Q: Which surface of the target does this antibody Fv cover? The target is small ribosomal subunit protein bS18 from Prochlorococcus marinus.

Target sequence: MPNSIFKKQLSPIKPGDPIDYKDVELLKKFITERGKILPRRMTGLTSKQQRDLTLAVKRARIVALLPFVNPEG

Starting Fv: VH: QVQLQQSGPRLVRPSQTLSLTCAISGDSISSGSALWSWIRQSPSRGLEWLGRTYLDGSWENEYAVSVKSRITVNPDTSRNQFTLQLNSVTPEDTALYYCARVLARAGRPRIDYWGQGTLVTVSS VL: QSALTQPASVSGSPGQSITISCTGTSSDKLDLELVTWYQQHPDKAPKVLLYYVNKRASGVSSRFSGSKSGNTASLTISGLQAEDQADYHCSSLGNDVEWVFGGGTKLTVL

The predicted pose of the binder on its target:
């Protein structure tokens, strides 16, 4: 597979900027069609940004702004 | 109609483990939109969220920082119930314990069903 | 100390309007858009009144209304009735996706 998937969204978030769980369009750039959060090597985010993104996505799922991960079963 | 029925001992000695069970009827514990939660209430601290379990691809747990080192919440899908275990209890853990469903469906999360409550006293 | 502050008690006479406040004490980590209000009568579990600041739960009278301004959410009860005497709790979603409750407000109807 070409590397086009993880080149799609490279580091659009400035260091220090908050990641807003209500910004669904931003969060969707960092999740797959099944709802899984992209790994840090694909997002290009800092370690802190990746943790903040993960928390924002979890919060968005809990408030039903994003779907839960689609189970295989 | 959803019902949450609690069971478990009402007296626990200090340093032991508090264990409570919440049986669910009218819904499945495997519902992907529900957060199966434990909350306690005491005069000194009011309502206090303790933790939850929920299905998000796999079973996930989140716990309040204040009890994170001592708490476990486990689903039991075969019995359609979930449990609370709180280790190393002290008299400060004396409280009225509730299980609860938090519905995350339709973008409006809230506790929509509560168990009947179990007053647990931690005392010698 | 709770991250949400409520007055300990409020009182009013039948027919009056009263307001209960719920003020965030942490700056940027609580989202008051998610404020939920619960009513609790003695010896009963709380029940939801309002969620998402001002949305009434099913079967809840229009006498109950909610609003927010700045860092404060408010529950207003108009046409106060004796059965409104209860404890009222606000909650919201805090850091690390924990639910946070206010300390509760005892409403006395005189």
């Amino acid at each position: 597979m070409p590397n086009s998937i993880f080149k799609k969204q490279l580091s659009p978030i400035k260091p220090g900027d908050p990641i807003d769980y209500k910004d669904v369009e931003l969060l969707k750039k960092f999740i797959t069609e099944r709802g899984k959060i992209l790994p840090r090597r694909m997002t290009g985010l800092t370690s802190k940004q990746q943790r903040d993104l993960t928390l924002a996505v979890k919060r968005a799922r809990i408030v039903a702004l994003l779907p839960f991960v689609n189970p295989e079963g | 109609q959803v019902q949450l029925q609690q069971s478990g001992p009402r007296l626990v000695r200090p340093s032991q483990t508090l264990s409570l069970t919440c049986a669910i009827s009218g819904d499945s514990i495997s519902s992907g939109s529900a957060l199966w939660s434990w909350i306690r209430q005491s005069p000194s601290r009011g309502l206090e969220w303790l933790g939850r379990t929920y299905l998000d691809g796999s079973w996930e747990n989140e716990y309040a920082v204040s009890v994170k080192s001592r708490i476990t919440v486990n689903p039991d899908t075969s019995r359609n119930q979930f449990t609370l275990q709180l280790n190393s209890v002290t008299p400060e853990d004396t409280a009225l314990y509730y299980c609860a469903r938090v519905l995350a469906r339709a973008g409006r999360p809230r506790i929509d069903y509560w168990g009947q409550g179990t007053l647990v006293t931690v005392s010698s | 100390q709770s991250a949400l502050t409520q007055p300990a008690s409020v009182s009013g006479s039948p027919g009056q309007s009263i307001t209960i406040s719920c003020t965030g004490t942490s700056s940027d980590k609580l989202d008051l858009e998610l404020v939920t209000w619960y009513q609790q009568h003695p010896d009963k579990a709380p029940k939801v009144l309002l969620y998402y600041v001002n949305k009434r739960a099913s079967g809840v009278s229009s006498r109950f209304s909610g609003s927010k301004s700045g860092n404060t959410a408010s529950l207003t009860i108009s046409g106060l009735q004796a059965e409104d005497q209860a404890d009222y709790h606000c909650s919201s979603l805090g850091n690390d996706v924990e639910w946070v409750f206010g300390g509760g407000t005892k409403l006395t109807v005189l």

A: It covers a helix bearing Lys58, Arg59, Arg61, Ile62 and Val63, the following loop through Phe68 and Val69, and nearby Tyr21 and Lys22. Binder residues are marked HC or LC, for heavy or light chain, and target residues are unmarked. Numbering is sequential along each chain. All structures and interface outcomes here are computed predictions, not measurements.

Q: What happens with HC Y54I, HC G107L and LC L34E?

A: HC Tyr54 rests against Phe68, HC Gly107 grazes Val63 and Ala64, and LC Leu34 leans on Val63. The step is computed to be unfavorable, so the start remains the running best. No reliable pose emerges, though putting a charge beside nonpolar Val63 could be costly.

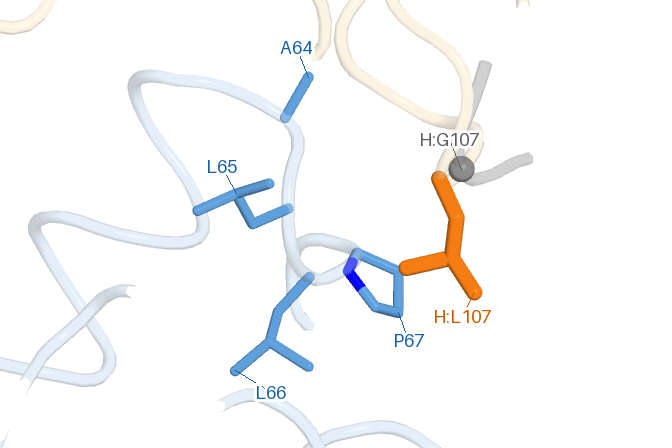
HC G107L near Ala64 and Leu65, with the old binder laid onto the new pose, the old residue gray, the new orange and target residues blue. The close-ups each come from a single predicted structure, whose polar contacts are dashed; the discussion ignores those that don't recur across predictions.

Q: How about HC G107K with LC L34H?

A: Both original residues lie by Val63, the glycine only marginally. The pair is predicted to be neutral and is not kept. Lysine and histidine make much the same contacts. New ones from HC Ala104 to Ile62 and HC Arg105 to Ile62 and Phe68 may be offset by LC Val97 leaving Ile62.

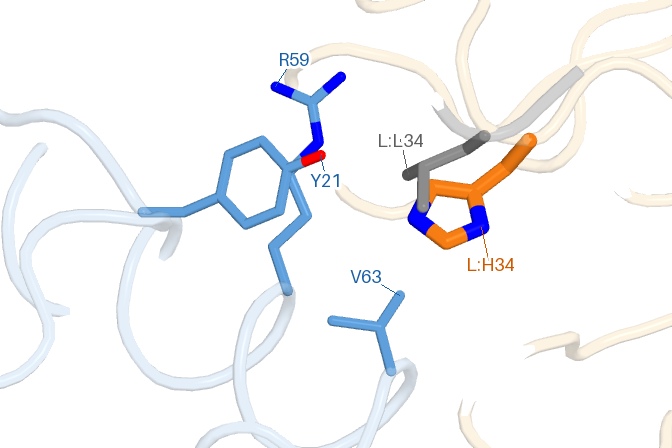
LC L34H with Tyr21, Arg59 and Val63.

Q: And HC P109M with LC L93W?

A: HC Pro109 sits against Val63, and LC Leu93 against Arg59. The step comes out level in the prediction and is set aside. The pose is too uncertain to say where the larger side chains go.

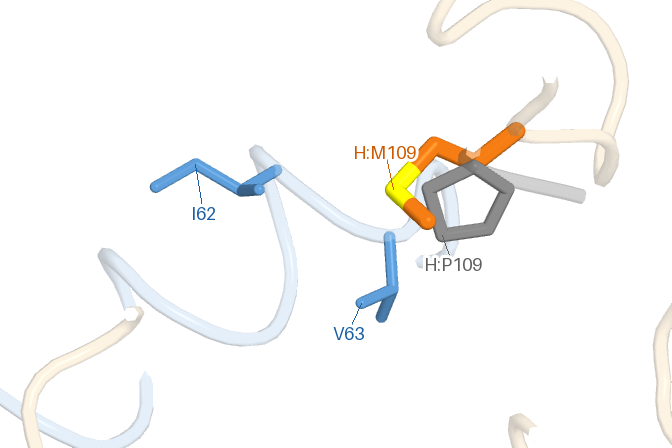
HC P109M beside Ile62 and Val63.

Q: What do HC Y54S, HC G57M and LC L34W do?

A: The tyrosine meets Phe68, the glycine forms a backbone hydrogen bond with Val69, and the leucine meets Val63. Predicted binding hardly changes, and the running best stands. Without a dependable pose, it is unclear whether those contacts survive.

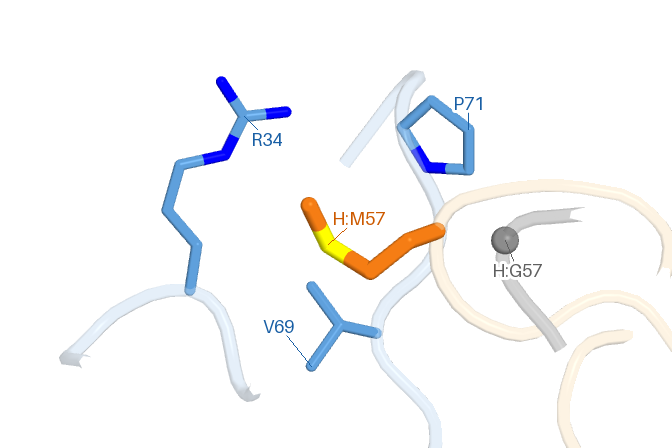
HC G57M with Arg34, Val69 and Pro71.

Q: What about HC A104W and LC D96I?

A: HC Ala104 brushes Ile62, Val63 and Ala64, while LC Asp96 just reaches Leu55. The effect is computed to be neutral, so neither edit stays. The added hydrophobic bulk cannot be placed with confidence.

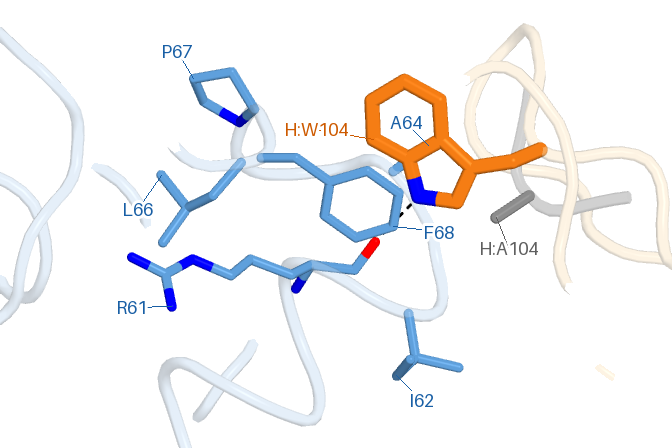
HC A104W among Arg61, Ile62, Ala64 and Phe68.

Q: Suppose HC L55Y joins HC G107K and LC L34H?

A: HC Leu55 skims Phe68, and the other two positions adjoin Val63. This too is predicted to be neutral and is dropped. The binding geometry is unresolved, leaving no structural explanation.

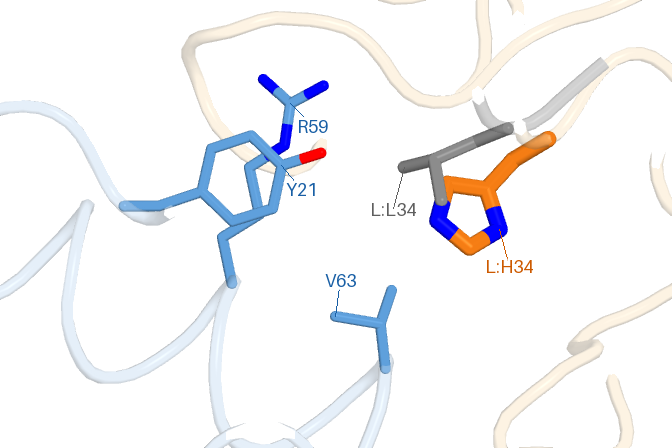
LC L34H near Tyr21, Arg59 and Val63.

Q: How do HC L35A, LC K29E and LC L32Y fare?

A: HC Leu35 lies against Ile62 and Phe68, whereas neither LC residue has a lasting target contact. The step is predicted to weaken binding and is discarded. Shortening the leucine may sacrifice hydrophobic contact, but the pose is unreliable.

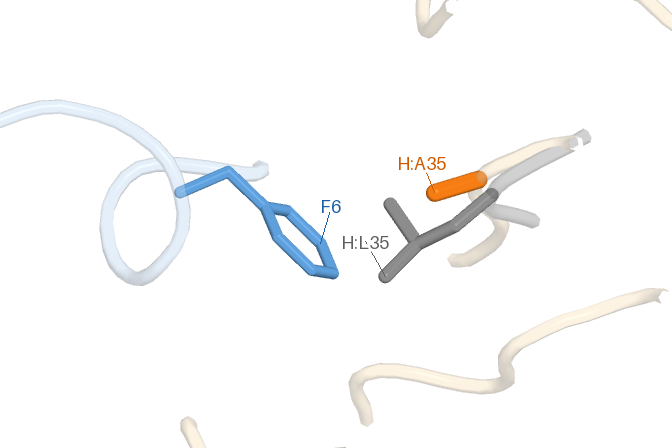
HC L35A with Phe6, the old binder laid onto the new pose.

Q: What follows from HC G32S, HC A106R and LC L34F?

A: HC Gly32 grazes Phe68, HC Ala106 grazes Ala64, and LC Leu34 covers Val63. This step comes out ahead in the prediction and becomes the running best. The serine and arginine touch the target only lightly, the phenylalanine still covers Val63, and HC Gly107 gains a backbone hydrogen bond to Ala64. A better seated HC CDR3 loop may be the reason, though no single edit can take credit.

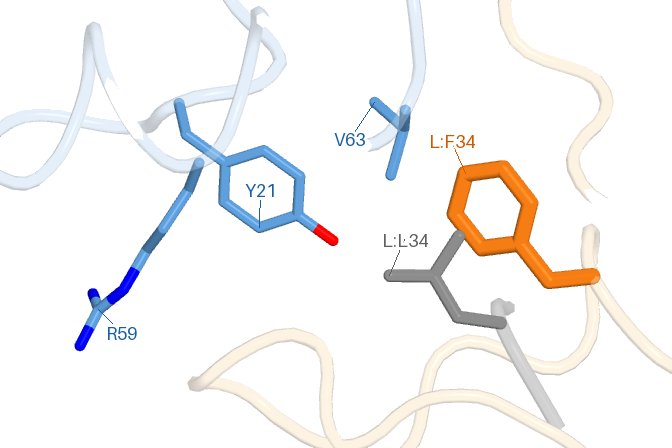
LC L34F with Tyr21, Arg59 and Val63.

Q: From there, what about HC E60G, HC R105G and HC G107K?

A: HC Glu60 forms a salt bridge with Lys58, HC Arg105 brushes Ala64, and HC Gly107 bonds to the backbones of Val63 and Ala64. The combination is predicted to be deleterious and is not carried forward. The salt bridge and the bonds from HC position 107 disappear. Those losses probably outweigh a new backbone bond from HC Gly105 to Arg61 and extra contact with Ile62 and Phe68.

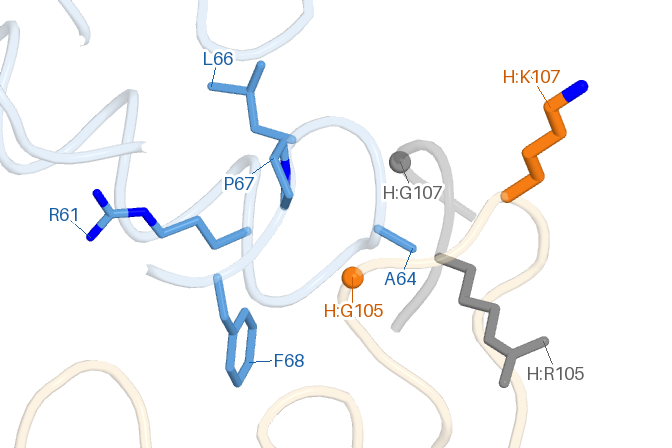
HC R105G and HC G107K near Arg61, Ala64 and Phe68, the old binder laid onto the new pose.

Q: And HC A34S, HC A104S and LC N95R?

A: HC Ala34 has no regular partner, HC Ala104 skims Ile62 through Ala64, and LC Asn95 just reaches Tyr21 and Arg59. The step is computed to be favorable, and all three edits enter the running best. HC Ser104 now hydrogen-bonds to the backbone of Ile62, Val63 and Ala64, while HC Ser34 stays off the target and LC Arg95 grazes Arg59. A small hydroxyl satisfying exposed backbone groups at the helix end is the likeliest explanation, though that edit is not isolated.

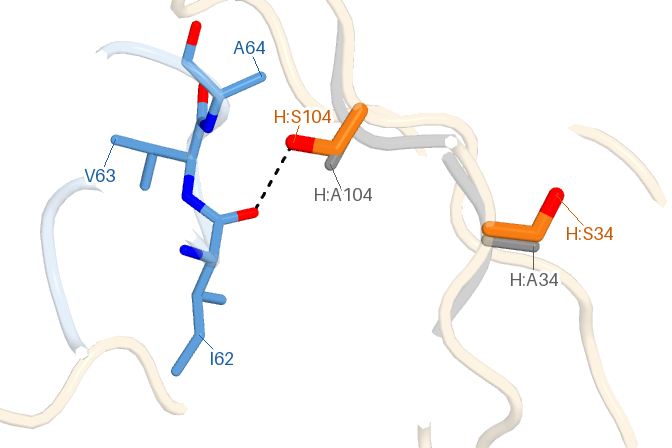
HC A104S and HC A34S with Ile62, Val63 and Ala64.

Q: What comes of HC G107Y, HC P109Y and LC V97I?

A: The glycine bonds to Val63 and Ala64, the proline rests on Val63, and the valine contacts Arg59 and Ile62. The variant comes out behind in the prediction and is dropped. HC Tyr107 reaches Leu65 but keeps only the Ala64 bond, HC Tyr109 covers Ile62 and Val63, and LC Ile97 meets Lys58 and Arg59. The bulk may shift the binder, since the HC Gly57 bond to Val69 goes, as do salt bridges from HC Glu62 to Lys58 and LC Glu33 to Lys22.

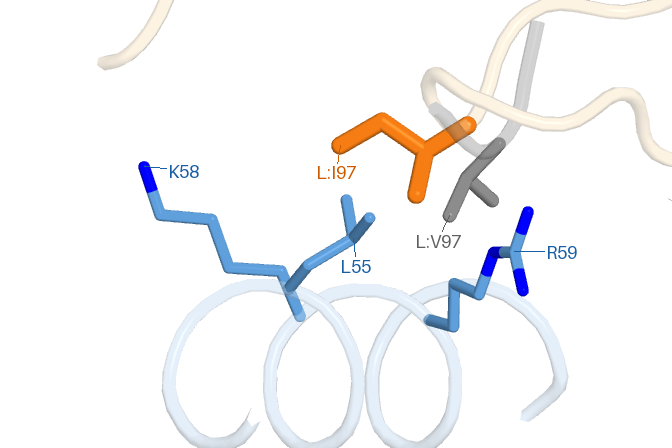
LC V97I near Leu55, Lys58 and Arg59, the old binder laid onto the new pose.

Q: What about HC L35S, HC R52V and HC S104M?

A: HC Leu35 and HC Arg52 both press on Ile62, and HC Ser104 bonds to the backbone there. The step is predicted to weaken binding greatly, so the running best holds. No trustworthy pose results, but methionine lacks the hydroxyl, and the two shorter side chains may leave Ile62 uncovered.

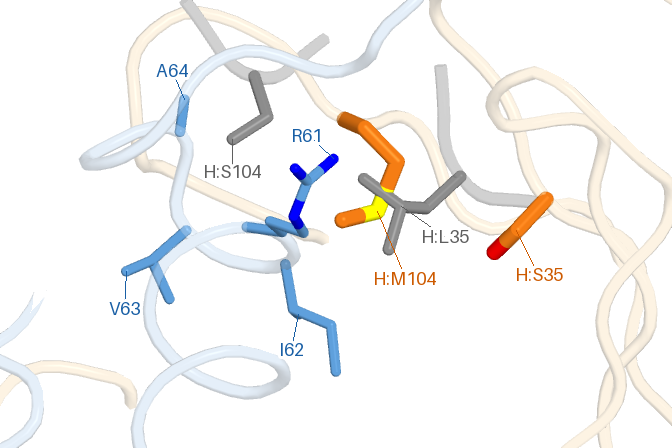
HC S104M and HC L35S with Arg61 through Ala64.

Q: How do HC Y54I, HC R106V and LC V97W compare?

A: HC Tyr54 spans Ile62 and Phe68, HC Arg106 has a backbone bond to Ala64, and LC Val97 lies against Arg59 and Ile62. These edits are computed to be strongly unfavorable and are left behind. Losing the tyrosine ring or crowding the helix with tryptophan could be responsible, although the pose is too doubtful to tell.

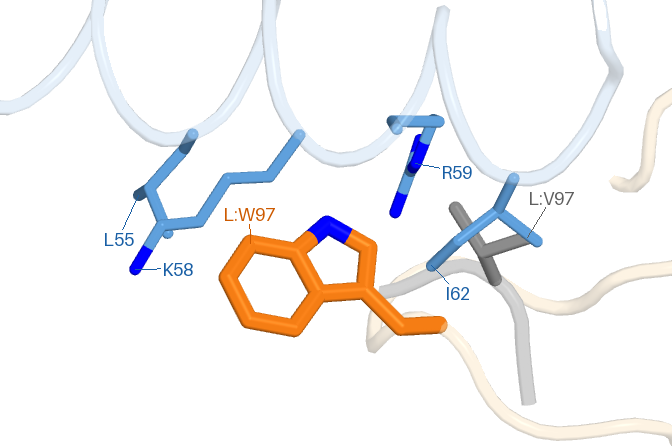
LC V97W near Leu55, Lys58, Arg59 and Ile62, the old binder laid onto the new pose.

Q: And HC S33T with HC P109V?

A: HC Ser33 makes no consistent contact, and HC Pro109 rests on Val63. The pair is predicted to be beneficial and joins the running best. HC Thr33 stays off the target, while HC Val109 keeps the Val63 contact. Backbone hydrogen bonds form from HC Arg108 to Val63 and LC Gly94 to Arg59, although HC Arg52 eases off Ile62 and LC Asp31 loses its salt bridge to Lys22. Removing proline's rigid ring may let the loop settle against the helix end.

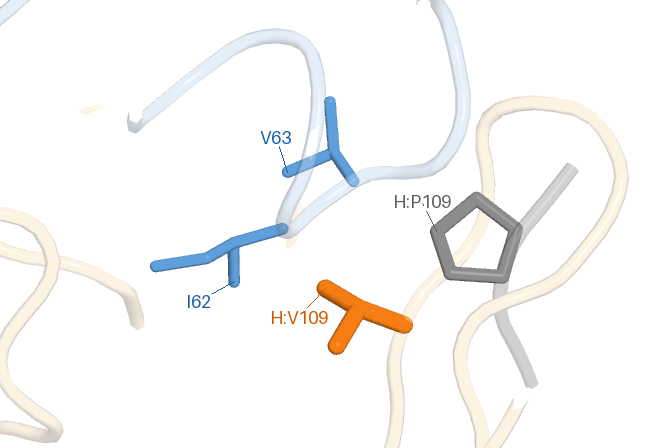
HC P109V beside Ile62 and Val63.

Q: What happens with HC R52S, HC V109Y and LC G94F?

A: HC Arg52 brushes Ile62, HC Val109 contacts Val63, and the LC Gly94 backbone bonds to Arg59. This step comes out far behind in the prediction and is not kept. The tyrosine covers Ile62 and Val63, but the serine and phenylalanine have no stable partners. HC Glu62 loses Lys58, and HC Gly107 loses its Val63 bond. Bulk may again displace the binder, and new links from HC Glu60 to Lys58, HC Ser104 to Arg61 and LC Asp31 to Lys22 apparently fail to compensate.

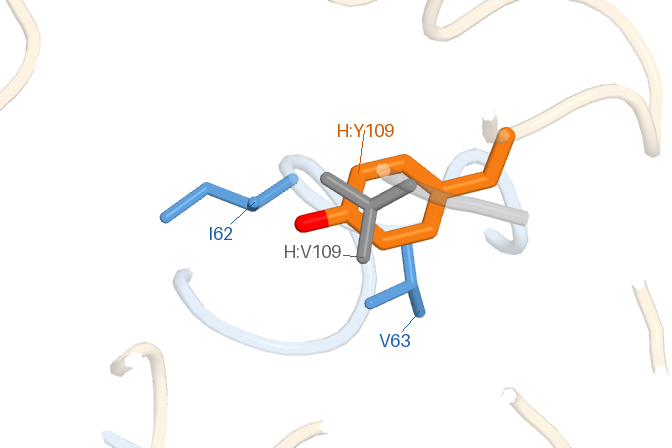
HC V109Y beside Ile62 and Val63.

Q: Which design is best overall?

A: It is the one carrying HC G32S, S33T, A34S, A104S, A106R and P109V, with LC L34F and N95R. It comes out far ahead of the start in the prediction, and its interface is modelled with moderate confidence.

Final sequence: VH: QVQLQQSGPRLVRPSQTLSLTCAISGDSISSSTSLWSWIRQSPSRGLEWLGRTYLDGSWENEYAVSVKSRITVNPDTSRNQFTLQLNSVTPEDTALYYCARVLSRRGRVRIDYWGQGTLVTVSS VL: QSALTQPASVSGSPGQSITISCTGTSSDKLDLEFVTWYQQHPDKAPKVLLYYVNKRASGVSSRFSGSKSGNTASLTISGLQAEDQADYHCSSLGRDVEWVFGGGTKLTVL

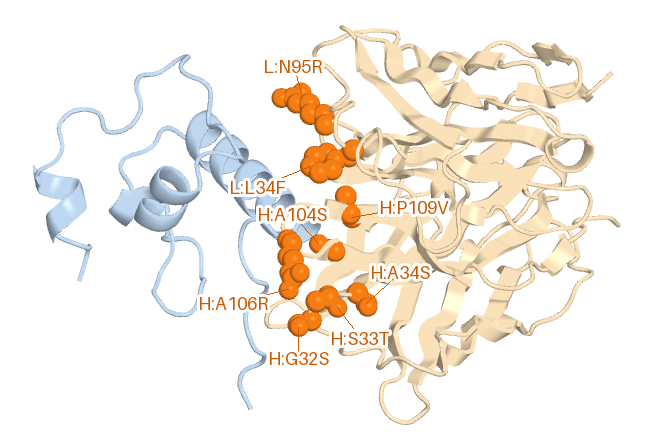
The whole final complex, with the target pale blue, the binder pale orange and side chains that differ from the start as orange spheres.

Q: So what does this target want from a binder?

A: The predictions favor hydrophobic cover for Ile62, Val63 and Phe68, supplied by aliphatic HC Leu35, HC Val109 and LC Val97 and aromatic HC Tyr54 and LC Phe34. They also favor hydrogen bonds to the backbone at the helix end, from a small hydroxyl at HC Ser104 and the main chain of HC Gly107 and HC Arg108.

Around that core, acidic side chains meet the target's positive charges: HC Asp56 pairs with Arg61, HC Glu62 with Lys58, and LC Glu33 with Lys22. Backbone bonds link HC Gly57 to Val69, and LC Gly94 and LC Arg95 to Arg59.

The predictions lean against shrinking HC Leu35, enlarging LC Val97, placing isoleucine at HC position 54 or tyrosine at HC position 109, and replacing HC Ser104, HC Gly107 or LC Gly94 with bulky residues once their hydrogen bonds are in place. Because the edits come in groups, each of these preferences remains an inference.